Side-chain replacements in a nanobody against a DUF222 protein

The target was a DUF222 domain-containing protein from a Streptosporangiales bacterium. Its site spanned helices and loops, combining an acidic stretch around a tyrosine with an arginine-rich patch.

Target sequence: MRKPRHDQRQDWDYDELVAELRAWAAGDYGIEAAVDLLAAHGHWLARRDFRDACLHATAEHLVTDFDLPQVWLGFDTAAAIADHGRVPASGSELQMLAVAVELAGYSTSRPLGDLLRGLDDANTGHVLDAIAHAAGRRVVVSP

Starting nanobody sequence: EVQLVESGGGLVQAGGSLRLSCVASGIIVSKRSLAWYRQPPGNERDWVATITRKNIFYADSVKGRFTVSRDNAKNTLYLQMNSLEPEDTATYYCWDDKTDIWGQGTLVTVSS

Predicted complex (target, then binder):
């Protein structure tokens, strides 16, 4: 059975969603780092169930003629997912979500060592890049 | 308007391989984020993999065994499934992220 389409403001594919989230995050290094980490990991932002739970859209009457973002993430809800795991996900996938939550300025129940233990090389690299961004790191050598 | 048609499912022994196809109309696959999901018998649909314009992402449960690709000339998305396990038994669906449109699915049964 087809669902009626009533949520047209949430008709973003992955690439469009990432662009909108980056627009929302702009100006906050921690939230920028969290969004960039989730985008680089690619798991959570690709999932319809995660979006249904954590993605919020600006009300239709407020999406007129200004630069306000159309969408944002509810990191409080994301923290609950990372801590309670009521969705199908691997331990590594939940760890990456928890790191993003912490970078955004929210708390999980997991100590830092548990967030980092056992990540593969690709995910470790994504986490290190995100930490550097959240800390306000600048390029120290001329590119 | 958007239509997705999966094919290539069937019965295969554990350790075997299958390639699934998703033929799209009403969209251009190279300009879209598309995903594979699967629904094991009696369970909810689980995310398998997403291909975007720039990236391909996999669930940890399939990483290293499944490969997503597309053929832009045929407007078709593929899922190459290797080293199949009985736990991979499911109906596999193609999903268009932007429109929330699903194909009708193709059944994969992996026997031991």

All structures and effects came from computation, and none was measured in an experiment. Numbering is sequential along each chain and follows no antibody scheme.

At the start, the binder's three CDR loops met the acidic stretch from target Asp11 to Glu16, and CDR3 also reached target Arg48 and Arg51. In the binder's framework, Trp47 lay against target His43, Ala46 and Arg47, Tyr37 hydrogen-bonded to the backbone of target Arg48, and Asp60 met target Ser90 and Glu93. Each mutant was made from the best design so far, called the baseline.

1. With arginine in place of Ser33 in CDR1, affinity was estimated to be far lower than the baseline's. The serine had nestled against target Asp13 and Tyr14, hydrogen-bonding to the former through its own backbone and to the backbone of the latter. The mutant had no reliable pose, suggesting that a long side chain did not fit here, even with a charge complementary to Asp13.

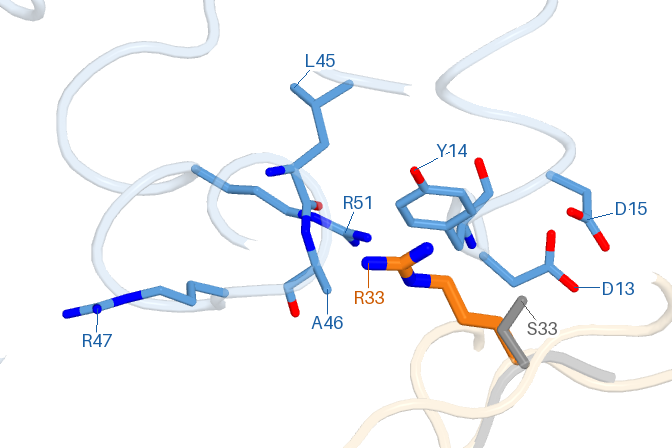
Arginine (orange) in place of Ser33 (gray), overlaid on the earlier pose, with target residues in blue, including Asp13, Tyr14 and Arg51. These views use one predicted model apiece and draw its polar contacts as dashes; the text follows the consensus of the predictions, so the two can differ.

2. For isoleucine in place of Thr99 in CDR3, predicted affinity fell far below the baseline. The threonine had made no lasting target contact, yet the mutant could not be placed with confidence. Trading a hydroxyl for a larger hydrocarbon group may have disturbed the loop, but the contacts gave no explanation.

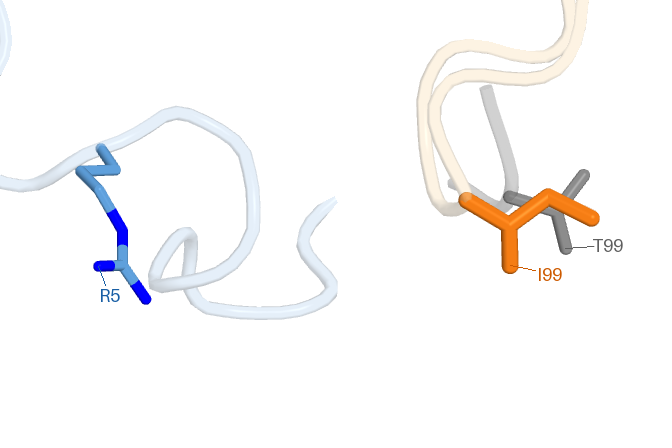
Isoleucine in place of Thr99, with target Arg5.

3. The model indicated that serine in place of Asp97 in CDR3 greatly weakened the interface. The aspartate had linked both parts of the site, touching target Asp13, hydrogen-bonding to the Tyr14 backbone and forming a salt bridge with Arg51. Serine, shorter and uncharged, probably could not do the same, and no dependable pose emerged.

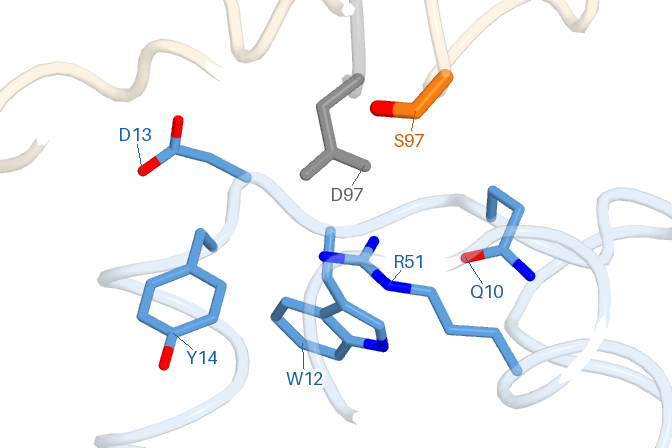
Serine in place of Asp97, with target residues including Asp13, Tyr14 and Arg51.

4. The next mutant carried alanine in place of Tyr58 in CDR2 and aspartate in place of Thr99 in CDR3. Judged against the baseline, its modelled hold was firmer. Neither position contacted the target consistently before or after, so the contacts did not explain the gain, and this mutant alone could not separate the replacements. Both were carried forward.

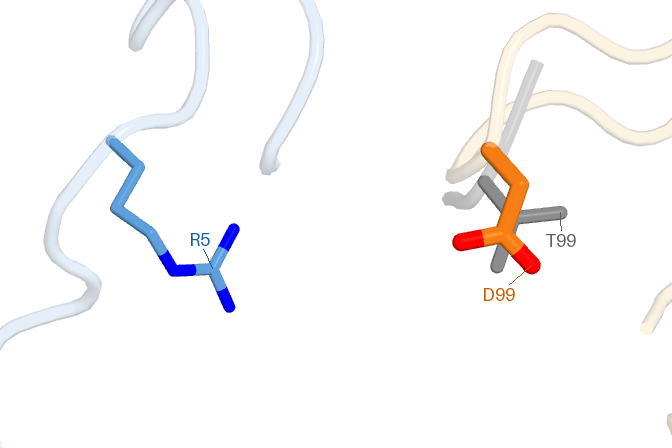
Aspartate in place of Thr99, with target Arg5.

5. Serine in place of Lys54 in CDR2 was a probable improvement in predicted binding. Both side chains only grazed target Asp15. A lysine near an aspartate might look useful, but this one had formed no salt bridge, so there was perhaps little to lose by removing it. The contacts left the gain itself unexplained. Ser54 joined the baseline.

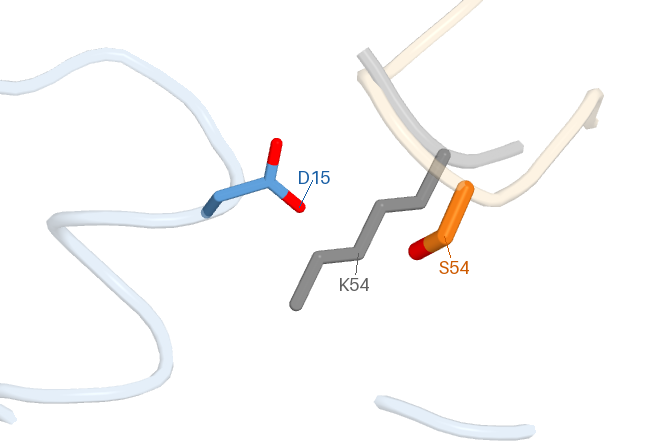
Serine in place of Lys54, with target Asp15.

6. When lysine was introduced in place of Arg53 in CDR2, computed binding was essentially unchanged. In this baseline, the arginine formed salt bridges with target Asp13 and Asp15, rested against Asp15 and hydrogen-bonded to it through the backbone. Lysine kept only the backbone bond, which suggested that the salt bridges added little. Arg53 stayed.

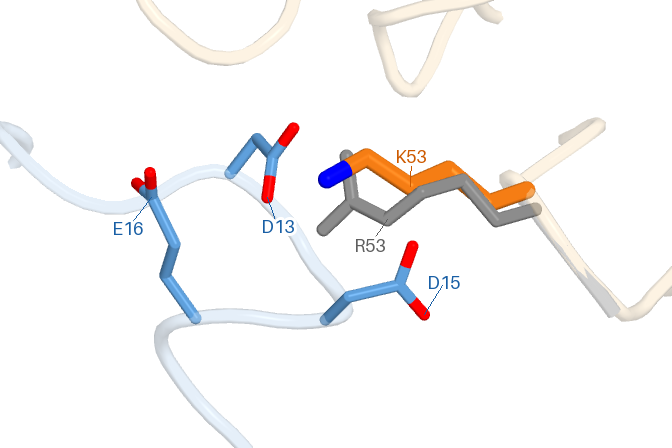
Lysine in place of Arg53, with target Asp13, Asp15 and Glu16.

7. With threonine back in place of Asp99, affinity was estimated to be higher than the baseline's. Neither residue had a stable target contact. Elsewhere, binder Arg32 settled against target Asp13, while binder Arg53 lost its salt bridges. This mutant became the baseline. In hindsight, the gain in mutant 4 probably came from Ala58, although that replacement was never tested alone.

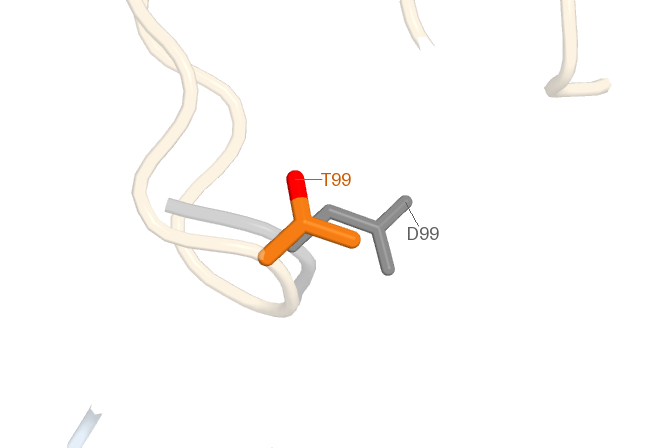
Threonine in place of Asp99, with no target residue near enough to draw.

8. For threonine in place of Ser33 in CDR1, predicted affinity was far lower than in the baseline. No trustworthy pose remained, although the replacement preserved a hydroxyl. Threonine adds only a methyl group, so the result suggested that serine's hydrogen-bonded fit against target Asp13 and Tyr14 left almost no spare room.

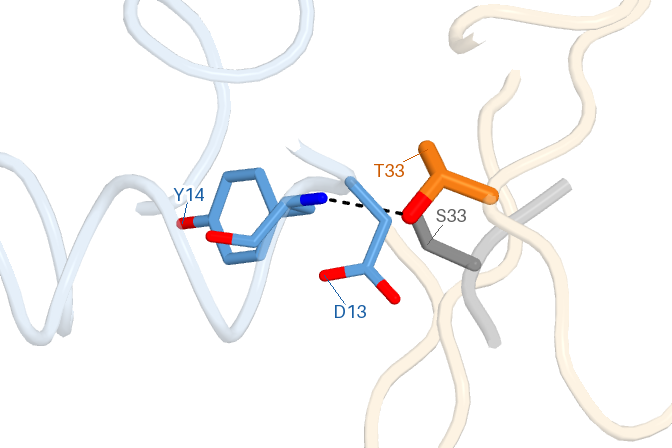
Threonine in place of Ser33, with target Asp13 and Tyr14.

9. According to the model, tyrosine in place of Arg53 in CDR2, together with asparagine in place of Asp97 in CDR3, severely weakened the interface. Arg53 had leaned on target Asp15, and Asp97 had paired with target Arg51. The mutant could not be positioned reliably. Asparagine resembles aspartate in shape but lacks the charge for a salt bridge, a plausible cause, though the tyrosine may also have contributed.

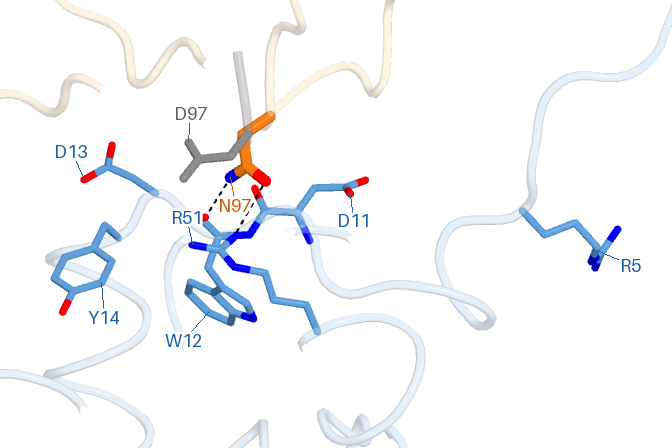
Asparagine in place of Asp97, with target residues including Asp13, Tyr14 and Arg51.

10. Lysine in place of Arg53 was tried again, now with Thr99 restored, and its modelled hold was neither firmer nor looser than the baseline's. Lysine kept both the packing and the backbone hydrogen bond with target Asp15, and binder Asp100 gained a contact with target Arg9. Either long, basic side chain appeared to serve, and the baseline was retained.

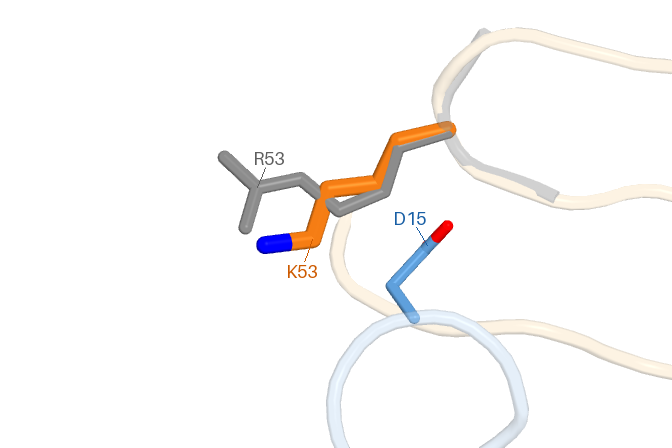
Lysine in place of Arg53, with target Asp15.

11. Serine in place of Lys31 in CDR1, combined with serine in place of Asp97 in CDR3, was predicted to be a large impairment. Lys31 had only brushed target Asp13, whereas Asp97 had engaged target Asp13, Tyr14 and Arg51. No convincing pose was found. Ser97 alone had been similarly damaging in mutant 3 and probably sufficed here, leaving the effect of Ser31 unknown.

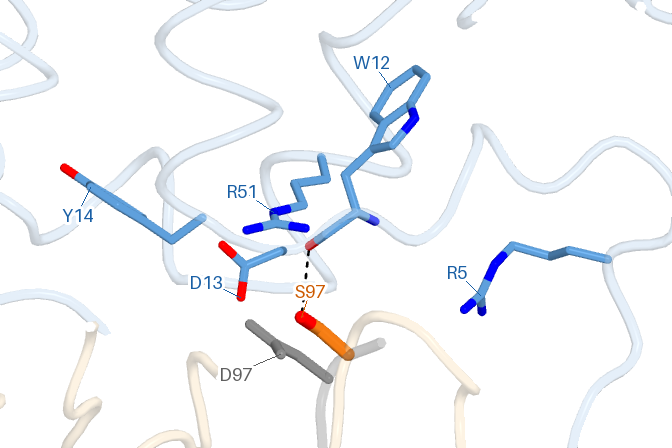
Serine in place of Asp97, with target Arg5, Trp12, Asp13, Tyr14 and Arg51.

12. When glycine was introduced in place of Arg32 in CDR1, computed binding was weakened. The arginine had lain against target Asp13, which glycine scarcely reached. Binder Ser33 also lost its backbone hydrogen bond to Asp13, and binder Lys98 no longer packed there. Removing the side chain and freeing the backbone may have loosened the whole arrangement around that aspartate.

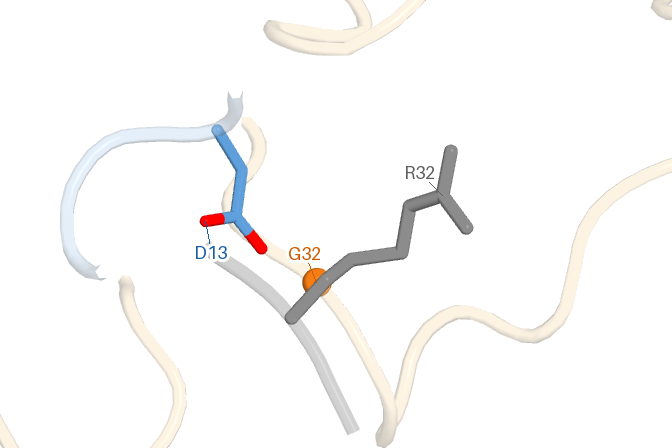
Glycine in place of Arg32, with target Asp13.

13. With glycine in place of Thr52 and leucine in place of Phe57, both in CDR2, affinity was estimated to be far below the baseline's. Both original residues had pressed against target Tyr14, and Phe57 had also covered target His41 and Gly42. The mutant gave no credible pose. The smaller residues probably left this surface poorly covered, but their separate effects could not be told apart.

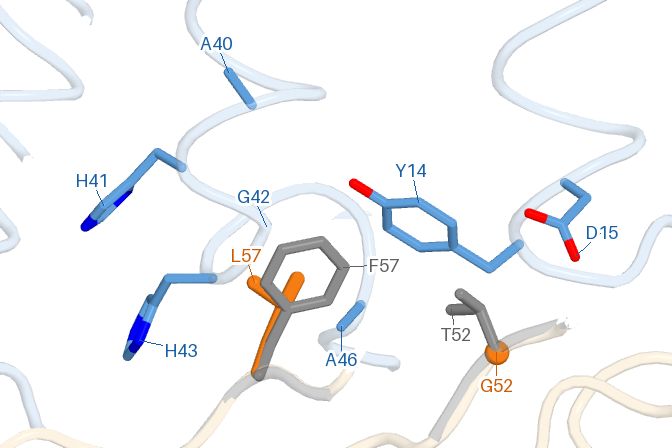
Glycine in place of Thr52 and leucine in place of Phe57, overlaid on the earlier pose, with target residues including Tyr14, His41 and Gly42.

14. For asparagine in place of Ser33 in CDR1, predicted affinity was again far below the baseline. Asparagine can donate and accept hydrogen bonds, yet it yielded no reliable pose where serine had fitted against target Asp13 and Tyr14. Arginine, threonine and asparagine are all larger than serine, making crowding the simplest shared explanation.

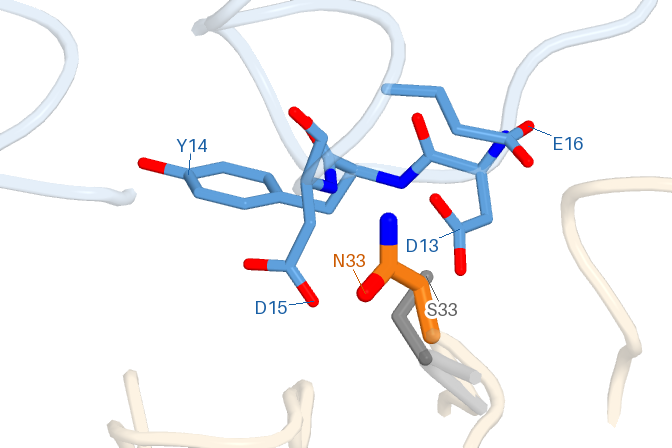
Asparagine in place of Ser33, overlaid on the earlier pose, with target Asp13, Tyr14, Asp15 and Glu16.

15. The model indicated that isoleucine in place of Val29 and methionine in place of Leu34, both in CDR1, left the interface about as strong as before. Both positions stayed hydrophobic and made no persistent target contact. Binder Asp97 gained a salt bridge with target Arg9, while binder Arg32 and Lys98 lost their packing against target Asp13. Neither replacement was kept.

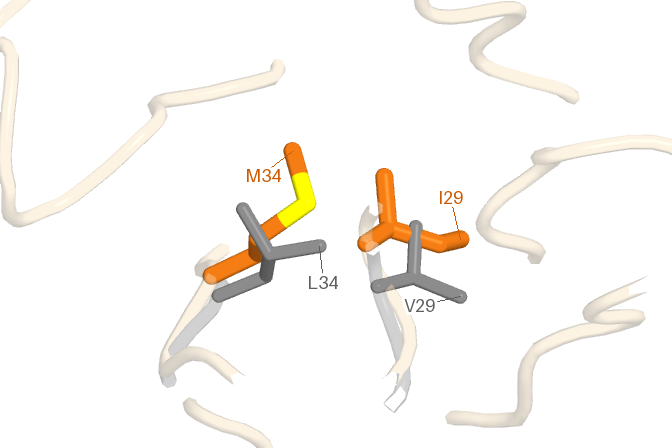
Isoleucine in place of Val29 and methionine in place of Leu34, with no target residue near enough to draw.

16. With histidine in place of Asp100 in CDR3, the modelled hold was looser than the baseline's. The aspartate's salt bridge with target Arg48 gave way to a hydrogen bond to the backbone of target Gln10 and contact with Asp11. Binder Arg53 gained a salt bridge with target Asp15, but binder Asp97 lost its bond to the target Tyr14 backbone, and binder Arg32 and Lys98 stopped packing against target Asp13. The new contacts apparently did not repay those losses.

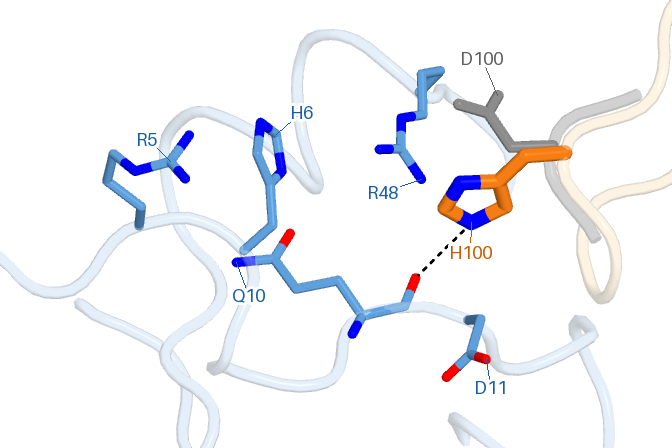
Histidine in place of Asp100, with target residues including Gln10, Asp11 and Arg48.

17. Glycine in place of Trp95 in CDR3 was a probable severe impairment in computed binding. The tryptophan had rested against target Arg48, and a broad aromatic ring is a good partner for arginine's flat, charged end. Without it, the binder had no well-defined pose. Lost packing, a more flexible loop base or both could have been responsible.

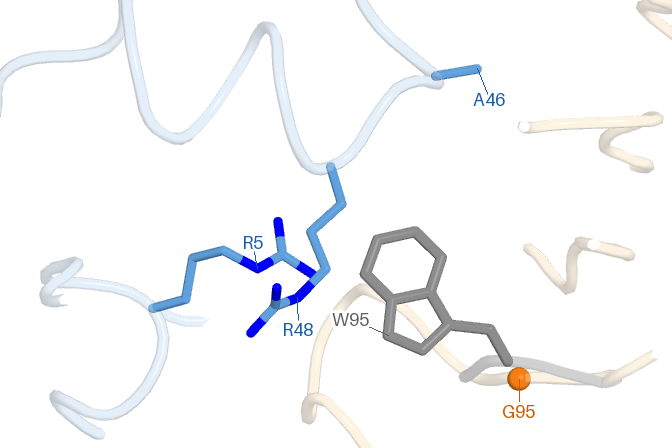
Glycine in place of Trp95, overlaid on the earlier pose, with target Arg5, Ala46 and Arg48.

The best design overall was mutant 7, which differed from the start only by serine in place of Lys54 and alanine in place of Tyr58. Its predicted binding was far better than the starting nanobody's, and its interface was modelled with confidence.

Final nanobody sequence: EVQLVESGGGLVQAGGSLRLSCVASGIIVSKRSLAWYRQPPGNERDWVATITRSNIFAADSVKGRFTVSRDNAKNTLYLQMNSLEPEDTATYYCWDDKTDIWGQGTLVTVSS

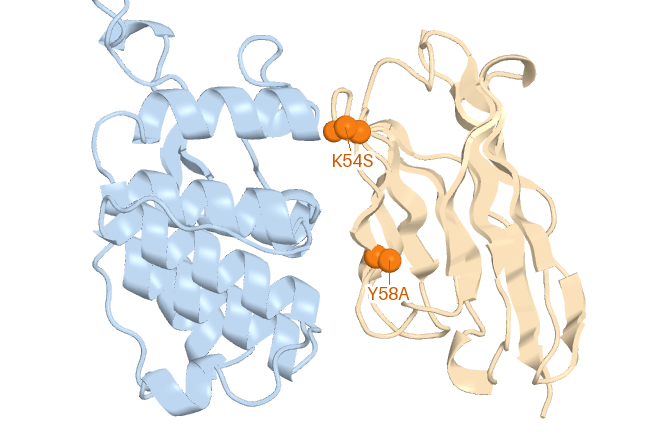
The final complex, with the target pale blue, the binder pale orange and the changed side chains, Ser54 and Ala58, as orange spheres.

The predictions favored a binder that fitted closely around target Asp13 and Tyr14. That meant a small serine at binder position 33, arginine rather than glycine at 32, and Thr52 and Phe57, tested only together, against the tyrosine. Toward the target's basic patch, they favored binder Asp97 paired with Arg51, and binder Asp100 and Trp95 offering Arg48 an opposite charge and an aromatic face. Either arginine or lysine served at binder position 53. Binder Lys98, paired with target Glu16, and framework residues such as Tyr37, Trp47 and Asp60 also lined the interface but were never varied.

The gains arose at binder positions with little or no target contact, where the predictions favored serine at 54, probably alanine at 58, and the original threonine at 99 over aspartate or isoleucine. They argued against enlarging Ser33, removing the acids at 97 and 100, or cutting packing side chains back to glycine.